Scientist: The target is 4a-hydroxytetrahydrobiopterin dehydratase from Katanobacteria: MLKDLNHDWKIQNNKLFLSTKQKDFMACVDLINQIAQIAEKMNHHPNLYINDYRTLEIEVYTHAENKITEKDWELAEEIDKILD

The starting antibody Fv, numbered sequentially along each chain, is: VH: EVQLVESGGGLVQPGGSLRLSCAASGFDFSNAIMNWVRQAPGKGLEWVGEIKREKDSYTTHYAESVKGRFTISRDDSKNSLYLQMNSLKTEDTAVYYCARTRRPFNPDTNVYGSLDPWGQGTTVTVSS VL: DIVMTQTPLSLSVTPGQPASISCKSSQSMVWEYGNTLLNWVLQKPGQSPQRLIYEVSDRSSGVPDRFSGSGSGTDFTLKISRVEAEDVGVYYCMQGRSLPTFGQGTKLEIK

Predicted complex (target, then binder):
Amino acid sequence: MLKDLNHDWKIQNNKLFLSTKQKDFMACVDLINQIAQIAEKMNHHPNLYINDYRTLEIEVYTHAENKITEKDWELAEEIDKILD
Amino acid sequence: EVQLVESGGGLVQPGGSLRLSCAASGFDFSNAIMNWVRQAPGKGLEWVGEIKREKDSYTTHYAESVKGRFTISRDDSKNSLYLQMNSLKTEDTAVYYCARTRRPFNPDTNVYGSLDPWGQGTTVTVSS
Amino acid sequence: DIVMTQTPLSLSVTPGQPASISCKSSQSMVWEYGNTLLNWVLQKPGQSPQRLIYEVSDRSSGVPDRFSGSGSGTDFTLKISRVEAEDVGVYYCMQGRSLPTFGQGTKLEIK
């Protein structure tokens, strides 16, 4: 079942994907730190990239299964709430 | 499945009042910014107003055409959005839709983004 | 308010042929973070509006790839590469850079 989140996550290459352009590099780092806290609590970790100085890209999938699982959707839900 | 269902439309005389409801399901309503949009018969779409979330102090904004006459409210415990319409005029005759704001993923929230989903609409007719 | 101007206001297309709709805004749709907050909404006959495209070119879930959006700044285009009968309806551009406003709508009909 596709979950409806408040932001427009995409499904690309069997991963949940979200991209955001921030004010600057440190704003991306601050988001990463918030996401990292959630990921550590869940023991479930996304891929996080800072590209082009201030673009944060977030990829969520279950590496061991090479697909999107319910844990991935739970992590995406928690990340989605950071902006709210 | 995500749904928005409006109700409360009907026939009312000019100067009268009417209260519309929008029931939401399938998403986290309390974290959504909600909107009313209307469409007069045979016409295009006109944004009516928005209400933000509890963490935004439920701030509201209105189109100039309805300001002072319409009030948007919400009850997060009931996943419900409301539009109180007072001092109704014939030009308020329209189908009224509720819709959810979708914004870019960014902590800075100074934009309105897009609207998705939309409800099915409820018809308000203001005539003598 | 930001004014959105659509052309044409009506379009009659033979099935299988392309269609193109233009939208021009009175102010730039570019947000300071680079997003361009121009959207397309479709209202099929007897139905409520539905989001078709957001951020100029991103298709909403379930929208066929024959729909594409393009443009920048103040000038935007919606294209349908091969019109099908199910595509009939009224297409609105909508800006979300400030208090939302819509274009006048473009009615798409099948010839």

Colleague: All structures and binding outcomes here are computer predictions, not measurements.

Scientist: Which way does affinity shift with heavy K to P at position 55 and R to D at position 100?

Colleague: Sharply downward, by prediction. Heavy K55 hydrogen-bonds to the target's D84 backbone, and heavy R100 forms a salt bridge with target D4. The mutant has no reliable pose. Proline cannot donate that bond and aspartate may repel D4, so either could be responsible.

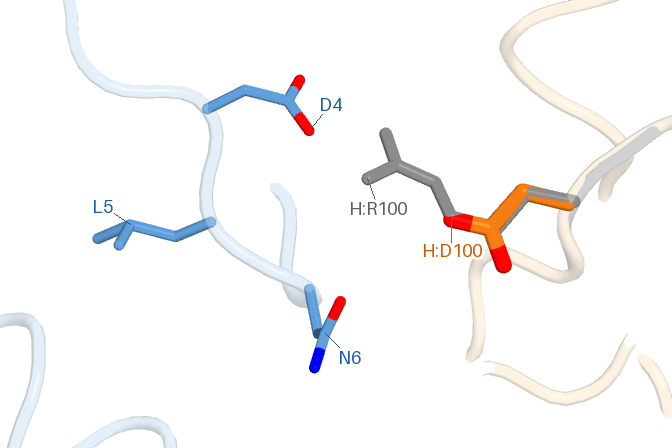
Heavy R to D at position 100, overlaid on the earlier pose, with the old side chain gray, the new orange and target D4, L5 and N6 blue. Dashes in these pictures mark polar contacts in a single prediction; the text follows the consensus of the predictions, so the two can differ.

Scientist: Should heavy D to T at position 28, F to A at position 105 and N to S at position 106 bind worse than the start?

Colleague: No, it should bind better, and becomes the incumbent. Heavy A105 keeps the packing on target H7 and L83 and the backbone bond to T20, but sheds the ring's packing on L18 and T20. Heavy S106 loses a bond to the target's K21 backbone, and heavy T28 only grazes target N6. Heavy R102 adds packing on target D8, yet the contacts don't clearly explain the gain.

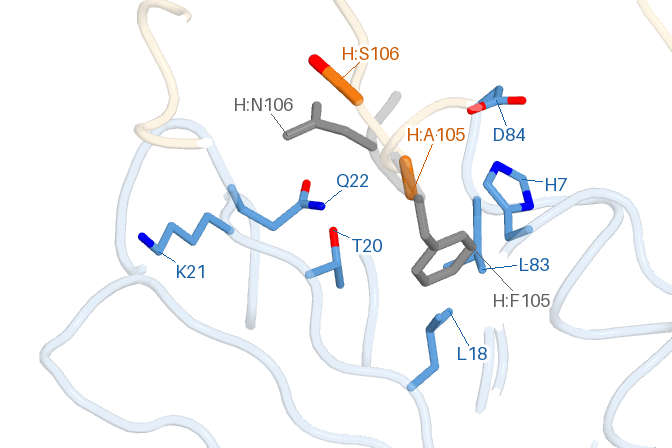
Heavy F to A at position 105 and N to S at position 106, with target H7, T20, K21 and L83.

Scientist: How does binding change with heavy R to F at position 100 and P to K at position 104?

Colleague: It is predicted to deteriorate greatly. In the incumbent, heavy R100 hydrogen-bonds to target N6 and the K3 backbone, while heavy P104 brushes target H7. No convincing pose emerges. Phenylalanine cannot make those bonds, and losing proline may loosen the loop.

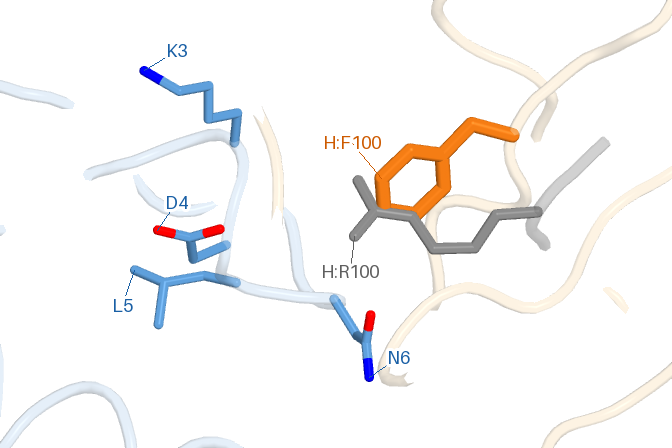
Heavy R to F at position 100, with target K3, D4 and N6.

Scientist: Estimate the effect of heavy A to L at position 32, with light E to N at position 32 and G to R at position 34.

Colleague: It likely impairs binding severely. The original residues just reach target N6, R54 and K21, respectively, and the mutant cannot be placed with confidence. Leucine and arginine may be too bulky here.

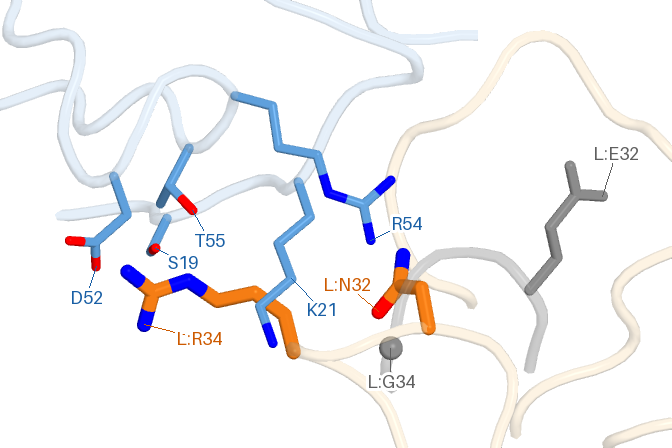
Light G to R at position 34 and E to N at position 32, overlaid on the earlier pose near target K21 and R54.

Scientist: Is heavy N to H at position 31, with P to D at position 107, harmful or helpful?

Colleague: Helpful, the prediction says, and both carry forward. Two glancing contacts give way to packing, heavy H31 on target K81 and heavy D107 on target K23, whose charge may suit aspartate. Heavy K55 also regains its bond to the target's D84 backbone. Neither mutation can take sole credit.

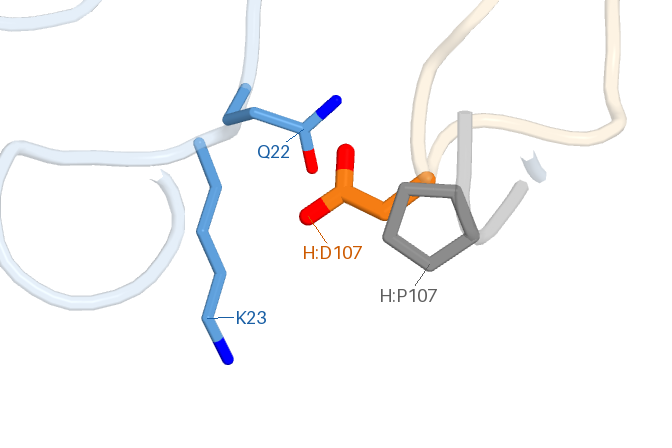
Heavy P to D at position 107, with target Q22 and K23.

Scientist: Should I prioritize heavy S to T at position 106 and D to Q at position 107, with light N to R at position 35?

Colleague: No, predicted binding falls steeply. In the incumbent, the heavy S106 backbone bonds to target D84, heavy D107 rests on target K23, and light N35 skims target K21. The mutant lacks a dependable pose. Removing an acid and adding arginine near two lysines may be unfavorable.

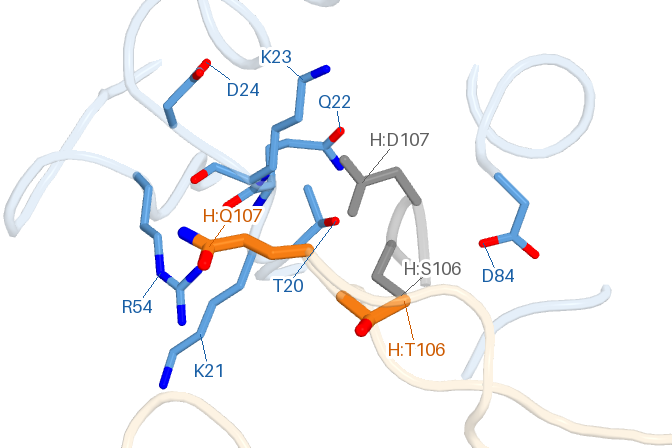
Heavy D to Q at position 107 and S to T at position 106, overlaid on the earlier pose near target K21, K23 and D84.

Scientist: Predict the affinity shift for heavy K to H at position 55 and S to T at position 106, with light D to F at position 58.

Colleague: Affinity likely drops. Both heavy positions keep their hydrogen bonds to target D84. Light F58 replaces a salt bridge to target K10 with packing alone, a plausible source of the loss.

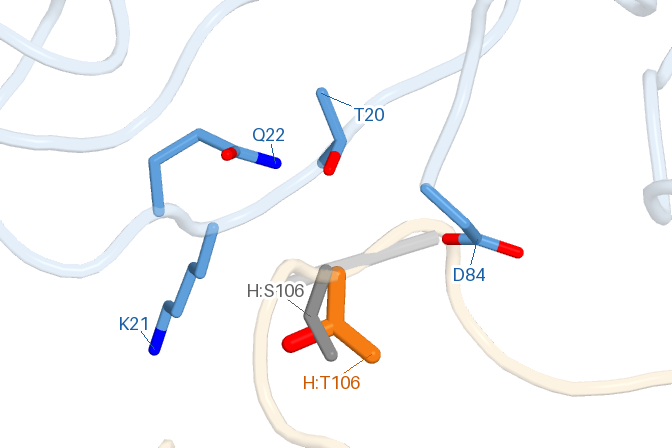
Heavy S to T at position 106, with target T20, K21 and D84.

Scientist: Would heavy K to Y at position 55, with light E to D at position 32, bind worse than the incumbent?

Colleague: Yes, it is expected to. Heavy Y55 hardly reaches target D84, where lysine packs and hydrogen-bonds. Either acid at light 32 only grazes target R54, so the lost lysine seems the likelier cause.

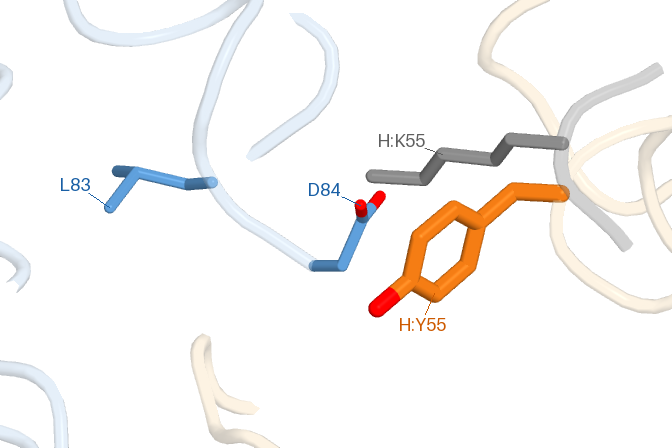
Heavy K to Y at position 55, with target L83 and D84.

Scientist: Which way does binding move with heavy D to P at position 107, plus light M to L at position 29 and W to D at position 31?

Colleague: Upward in the model, making this the incumbent. Heavy 107 shifts its packing from target K23 to Q22. Heavy R100 gains a salt bridge to target D4, heavy A105 packs on target L18, and heavy S106 bonds to the target's K21 backbone, though heavy R53 loses its bridge to target D84 and heavy H31 its packing on target K81. Neither light position makes steady contact before or after, so any contribution is presumably indirect.

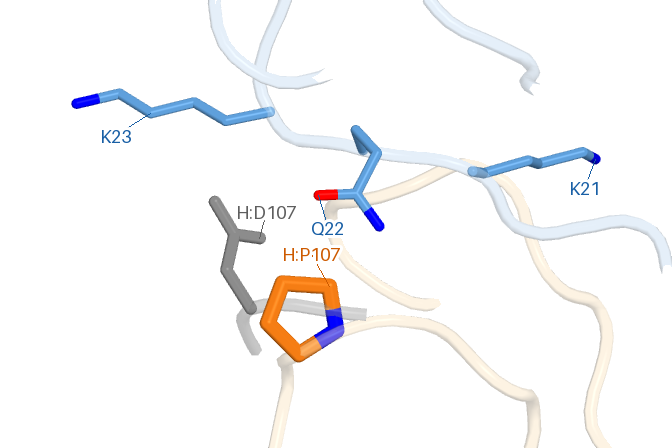
Heavy D to P at position 107, with target K21, Q22 and K23.

Scientist: Does heavy F to D at position 27, with light Y to A at position 33 and N to V at position 35, improve, impair or maintain binding?

Colleague: It likely impairs it badly. Light Y33 lies across target K21, Q22 and K23, a surface alanine is probably too small to cover. The other two positions lose faint contacts, and the heavy arginine bridges to target D4 and D8 disappear.

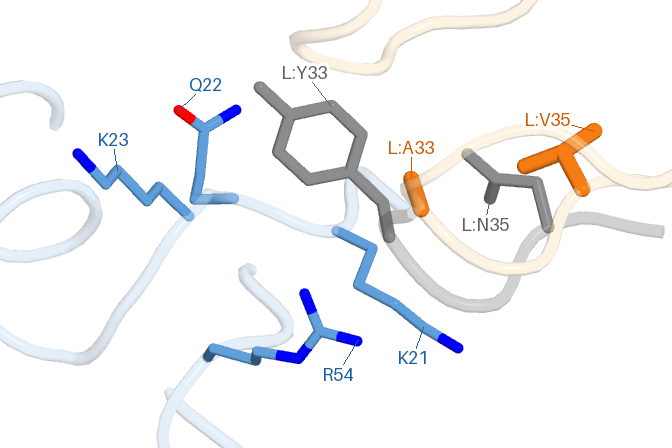
Light Y to A at position 33 and N to V at position 35, with target K21, Q22, K23 and R54.

Scientist: Do heavy H to N at position 31 and T to P at position 109, with light E to S at position 32, help or harm?

Colleague: They are predicted to do considerable harm. Heavy N31 gains a backbone bond to target N6, but light S32 loses touch with target R54, and heavy A105 loses its hold on target L18 and T20. Heavy 109 has no steady contact either way, though proline might distort its loop.

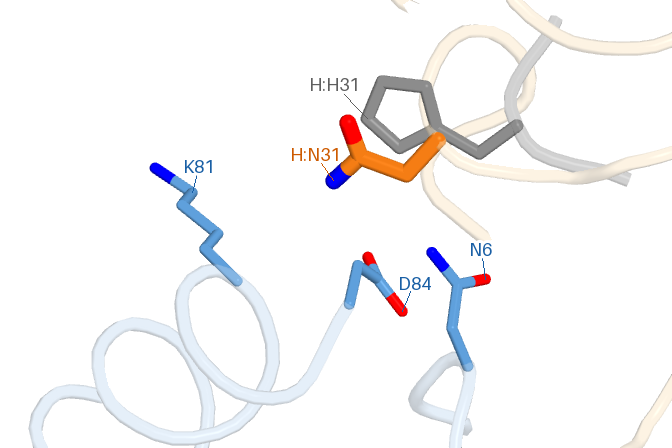
Heavy H to N at position 31, with target N6, K81 and D84.

Scientist: Is heavy R to Y at position 102, with P to N at position 107, worth prioritizing?

Colleague: No, computed binding is far weaker. Heavy R102 bonds to the target backbone at L5, N6 and H7 and pairs with D8, while heavy P107 sits against target Q22. The mutant's placement is uncertain, but tyrosine probably cannot replace arginine's charge and multiple donors.

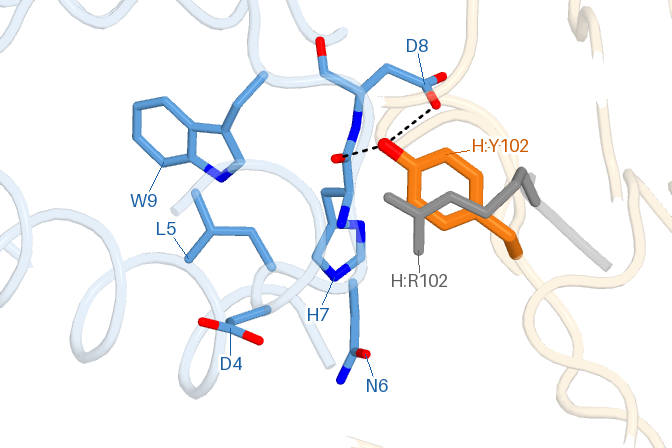
Heavy R to Y at position 102, with target L5, N6, H7 and D8.

Scientist: Where does affinity go with heavy P to W at position 107 and light Y to G at position 54?

Colleague: Likely far down. Heavy P107 packs against target Q22, and light Y54, a framework residue, against target D8. With no trustworthy mutant pose, crowding by tryptophan and a gap left by glycine are only possibilities.

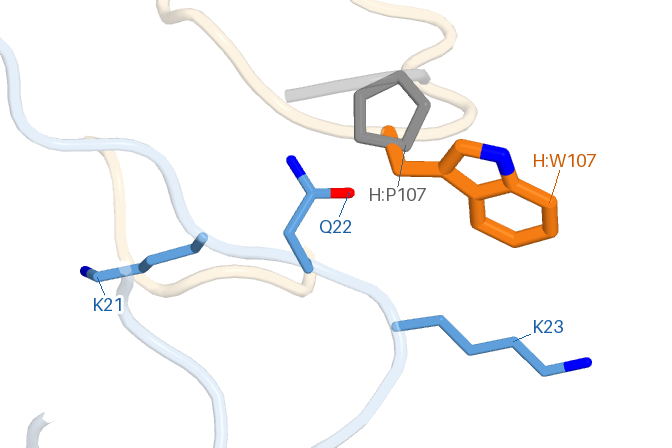
Heavy P to W at position 107, with target K21, Q22 and K23.

Scientist: Should heavy P to D at position 107, with light G to S at position 96 and L to P at position 99, bind worse than the incumbent?

Colleague: Yes, as modelled. Heavy D107 merely brushes target Q22, where proline packs, and heavy A105 loses its packing on target L18. The light positions remain without steady contact. Aspartate at heavy 107 appears in both a gain and a loss, so the accompanying residues probably matter.

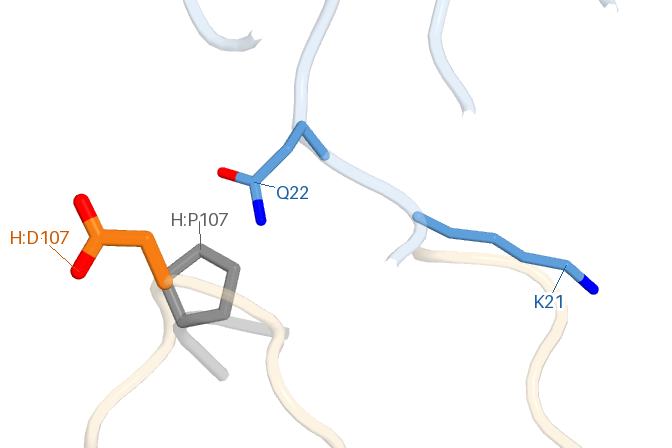
Heavy P to D at position 107, with target K21 and Q22.

Scientist: Indicate any change in binding for heavy R to D at position 103 with light Y to V at position 33.

Colleague: Predicted binding deteriorates. Heavy D103 hydrogen-bonds to target H7 and D8, where arginine only skims H7. But light V33 loses the packing on target Q22 and K23, keeping K21, and heavy R100 loses its bridge to target D4. The losses may outweigh the new bonds.

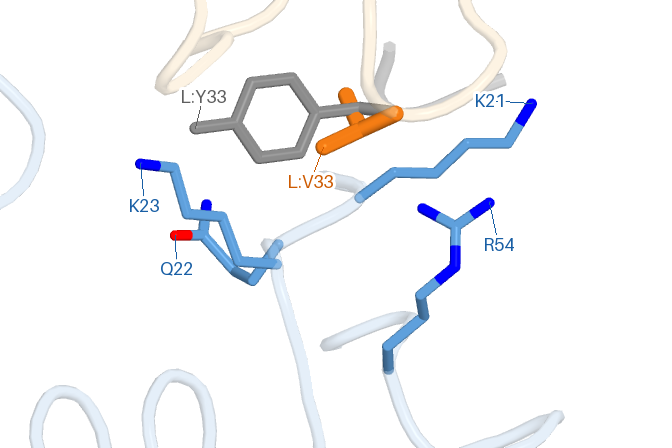
Light Y to V at position 33, with target K21, Q22, K23 and R54.

Scientist: What is your estimate for heavy R to P at position 102 with light D to K at position 58?

Colleague: Binding is likely much impaired, and no credible pose appears. Proline cannot reproduce the heavy R102 network along target L5 to D8, and light K58 would put a like charge where aspartate pairs with target K10.

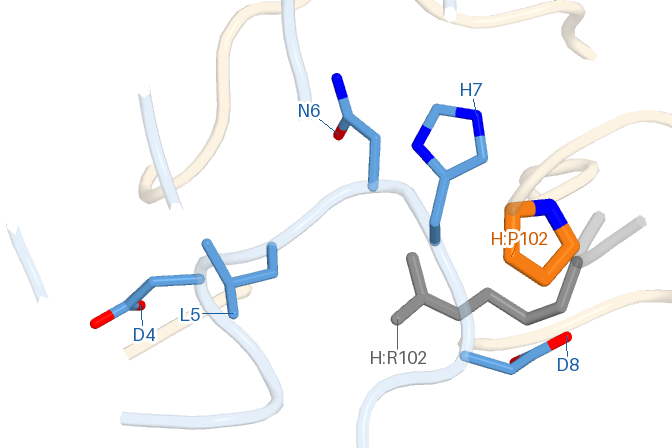
Heavy R to P at position 102, with target L5, N6, H7 and D8.

Scientist: Is heavy P to D at position 107, with light E to A at position 32 and Y to G at position 33, helpful or harmful?

Colleague: Very harmful, by prediction. Heavy P107 packs on target Q22, light E32 grazes target R54, and light Y33 covers target K21 to K23. The mutant's pose is unresolved, but the result fits the other losses that involve removing this ring.

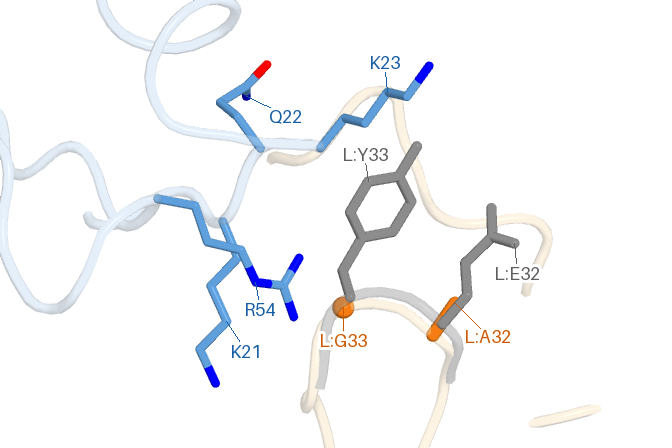
Light Y to G at position 33 and E to A at position 32, with target K21, Q22, K23 and R54.

Scientist: Should I prioritize heavy T to K at position 28 and H to N at position 31, with light D to N at position 58?

Colleague: No, expected binding falls. Light N58 reduces the salt bridge with target K10 to a hydrogen bond, and heavy R100 loses its bridge to target D4. Heavy 28 still makes no steady contact, and the new heavy N31 backbone bond to target N6 apparently cannot compensate.

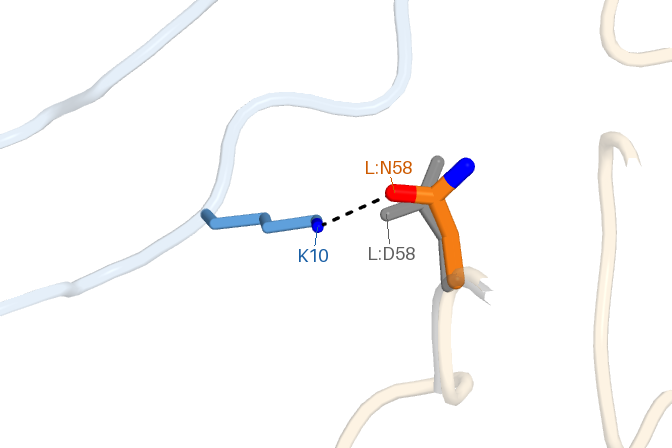
Light D to N at position 58, with target K10.

Scientist: Which design is best overall?

Colleague: The incumbent, which differs from the start by heavy T28, H31, A105 and S106 and light L29 and D31. It is predicted to bind far better, with moderate confidence in its interface: VH: EVQLVESGGGLVQPGGSLRLSCAASGFTFSHAIMNWVRQAPGKGLEWVGEIKREKDSYTTHYAESVKGRFTISRDDSKNSLYLQMNSLKTEDTAVYYCARTRRPASPDTNVYGSLDPWGQGTTVTVSS VL: DIVMTQTPLSLSVTPGQPASISCKSSQSLVDEYGNTLLNWVLQKPGQSPQRLIYEVSDRSSGVPDRFSGSGSGTDFTLKISRVEAEDVGVYYCMQGRSLPTFGQGTKLEIK

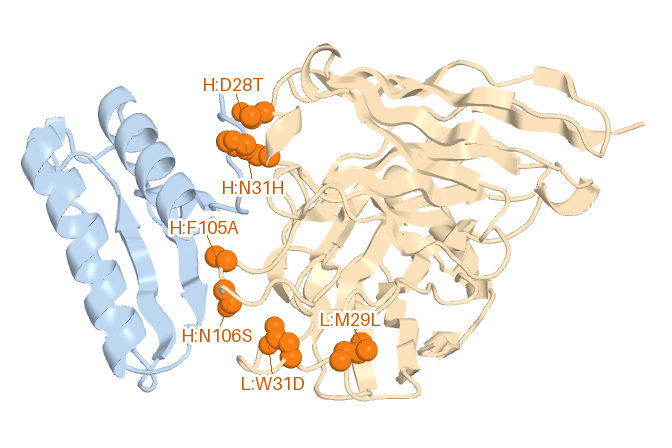
The final complex, with the target pale blue, the binder pale orange and side chains that differ from the start as orange spheres.

Scientist: What does this target want from a binder?

Colleague: The predictions favor complementary charges along the target's D4 to K10 stretch: arginine at heavy 100 for D4, arginine at heavy 102 for D8 and the preceding backbone, and aspartate at light 58 for K10. Light R51 and Y54 also meet target D8. They favor a broad ring at light 33 across target K21 to K23, and lysine at heavy 55 for the target's D84 backbone. Compact heavy A105, S106 and P107 suit the target surface from L18 to Q22.

They disfavor removing those charges, shrinking light Y33 or Y54, and adding bulk at heavy 107 or arginine at light 34 or 35. Every mutant combines mutations, so each single-position preference remains an inference.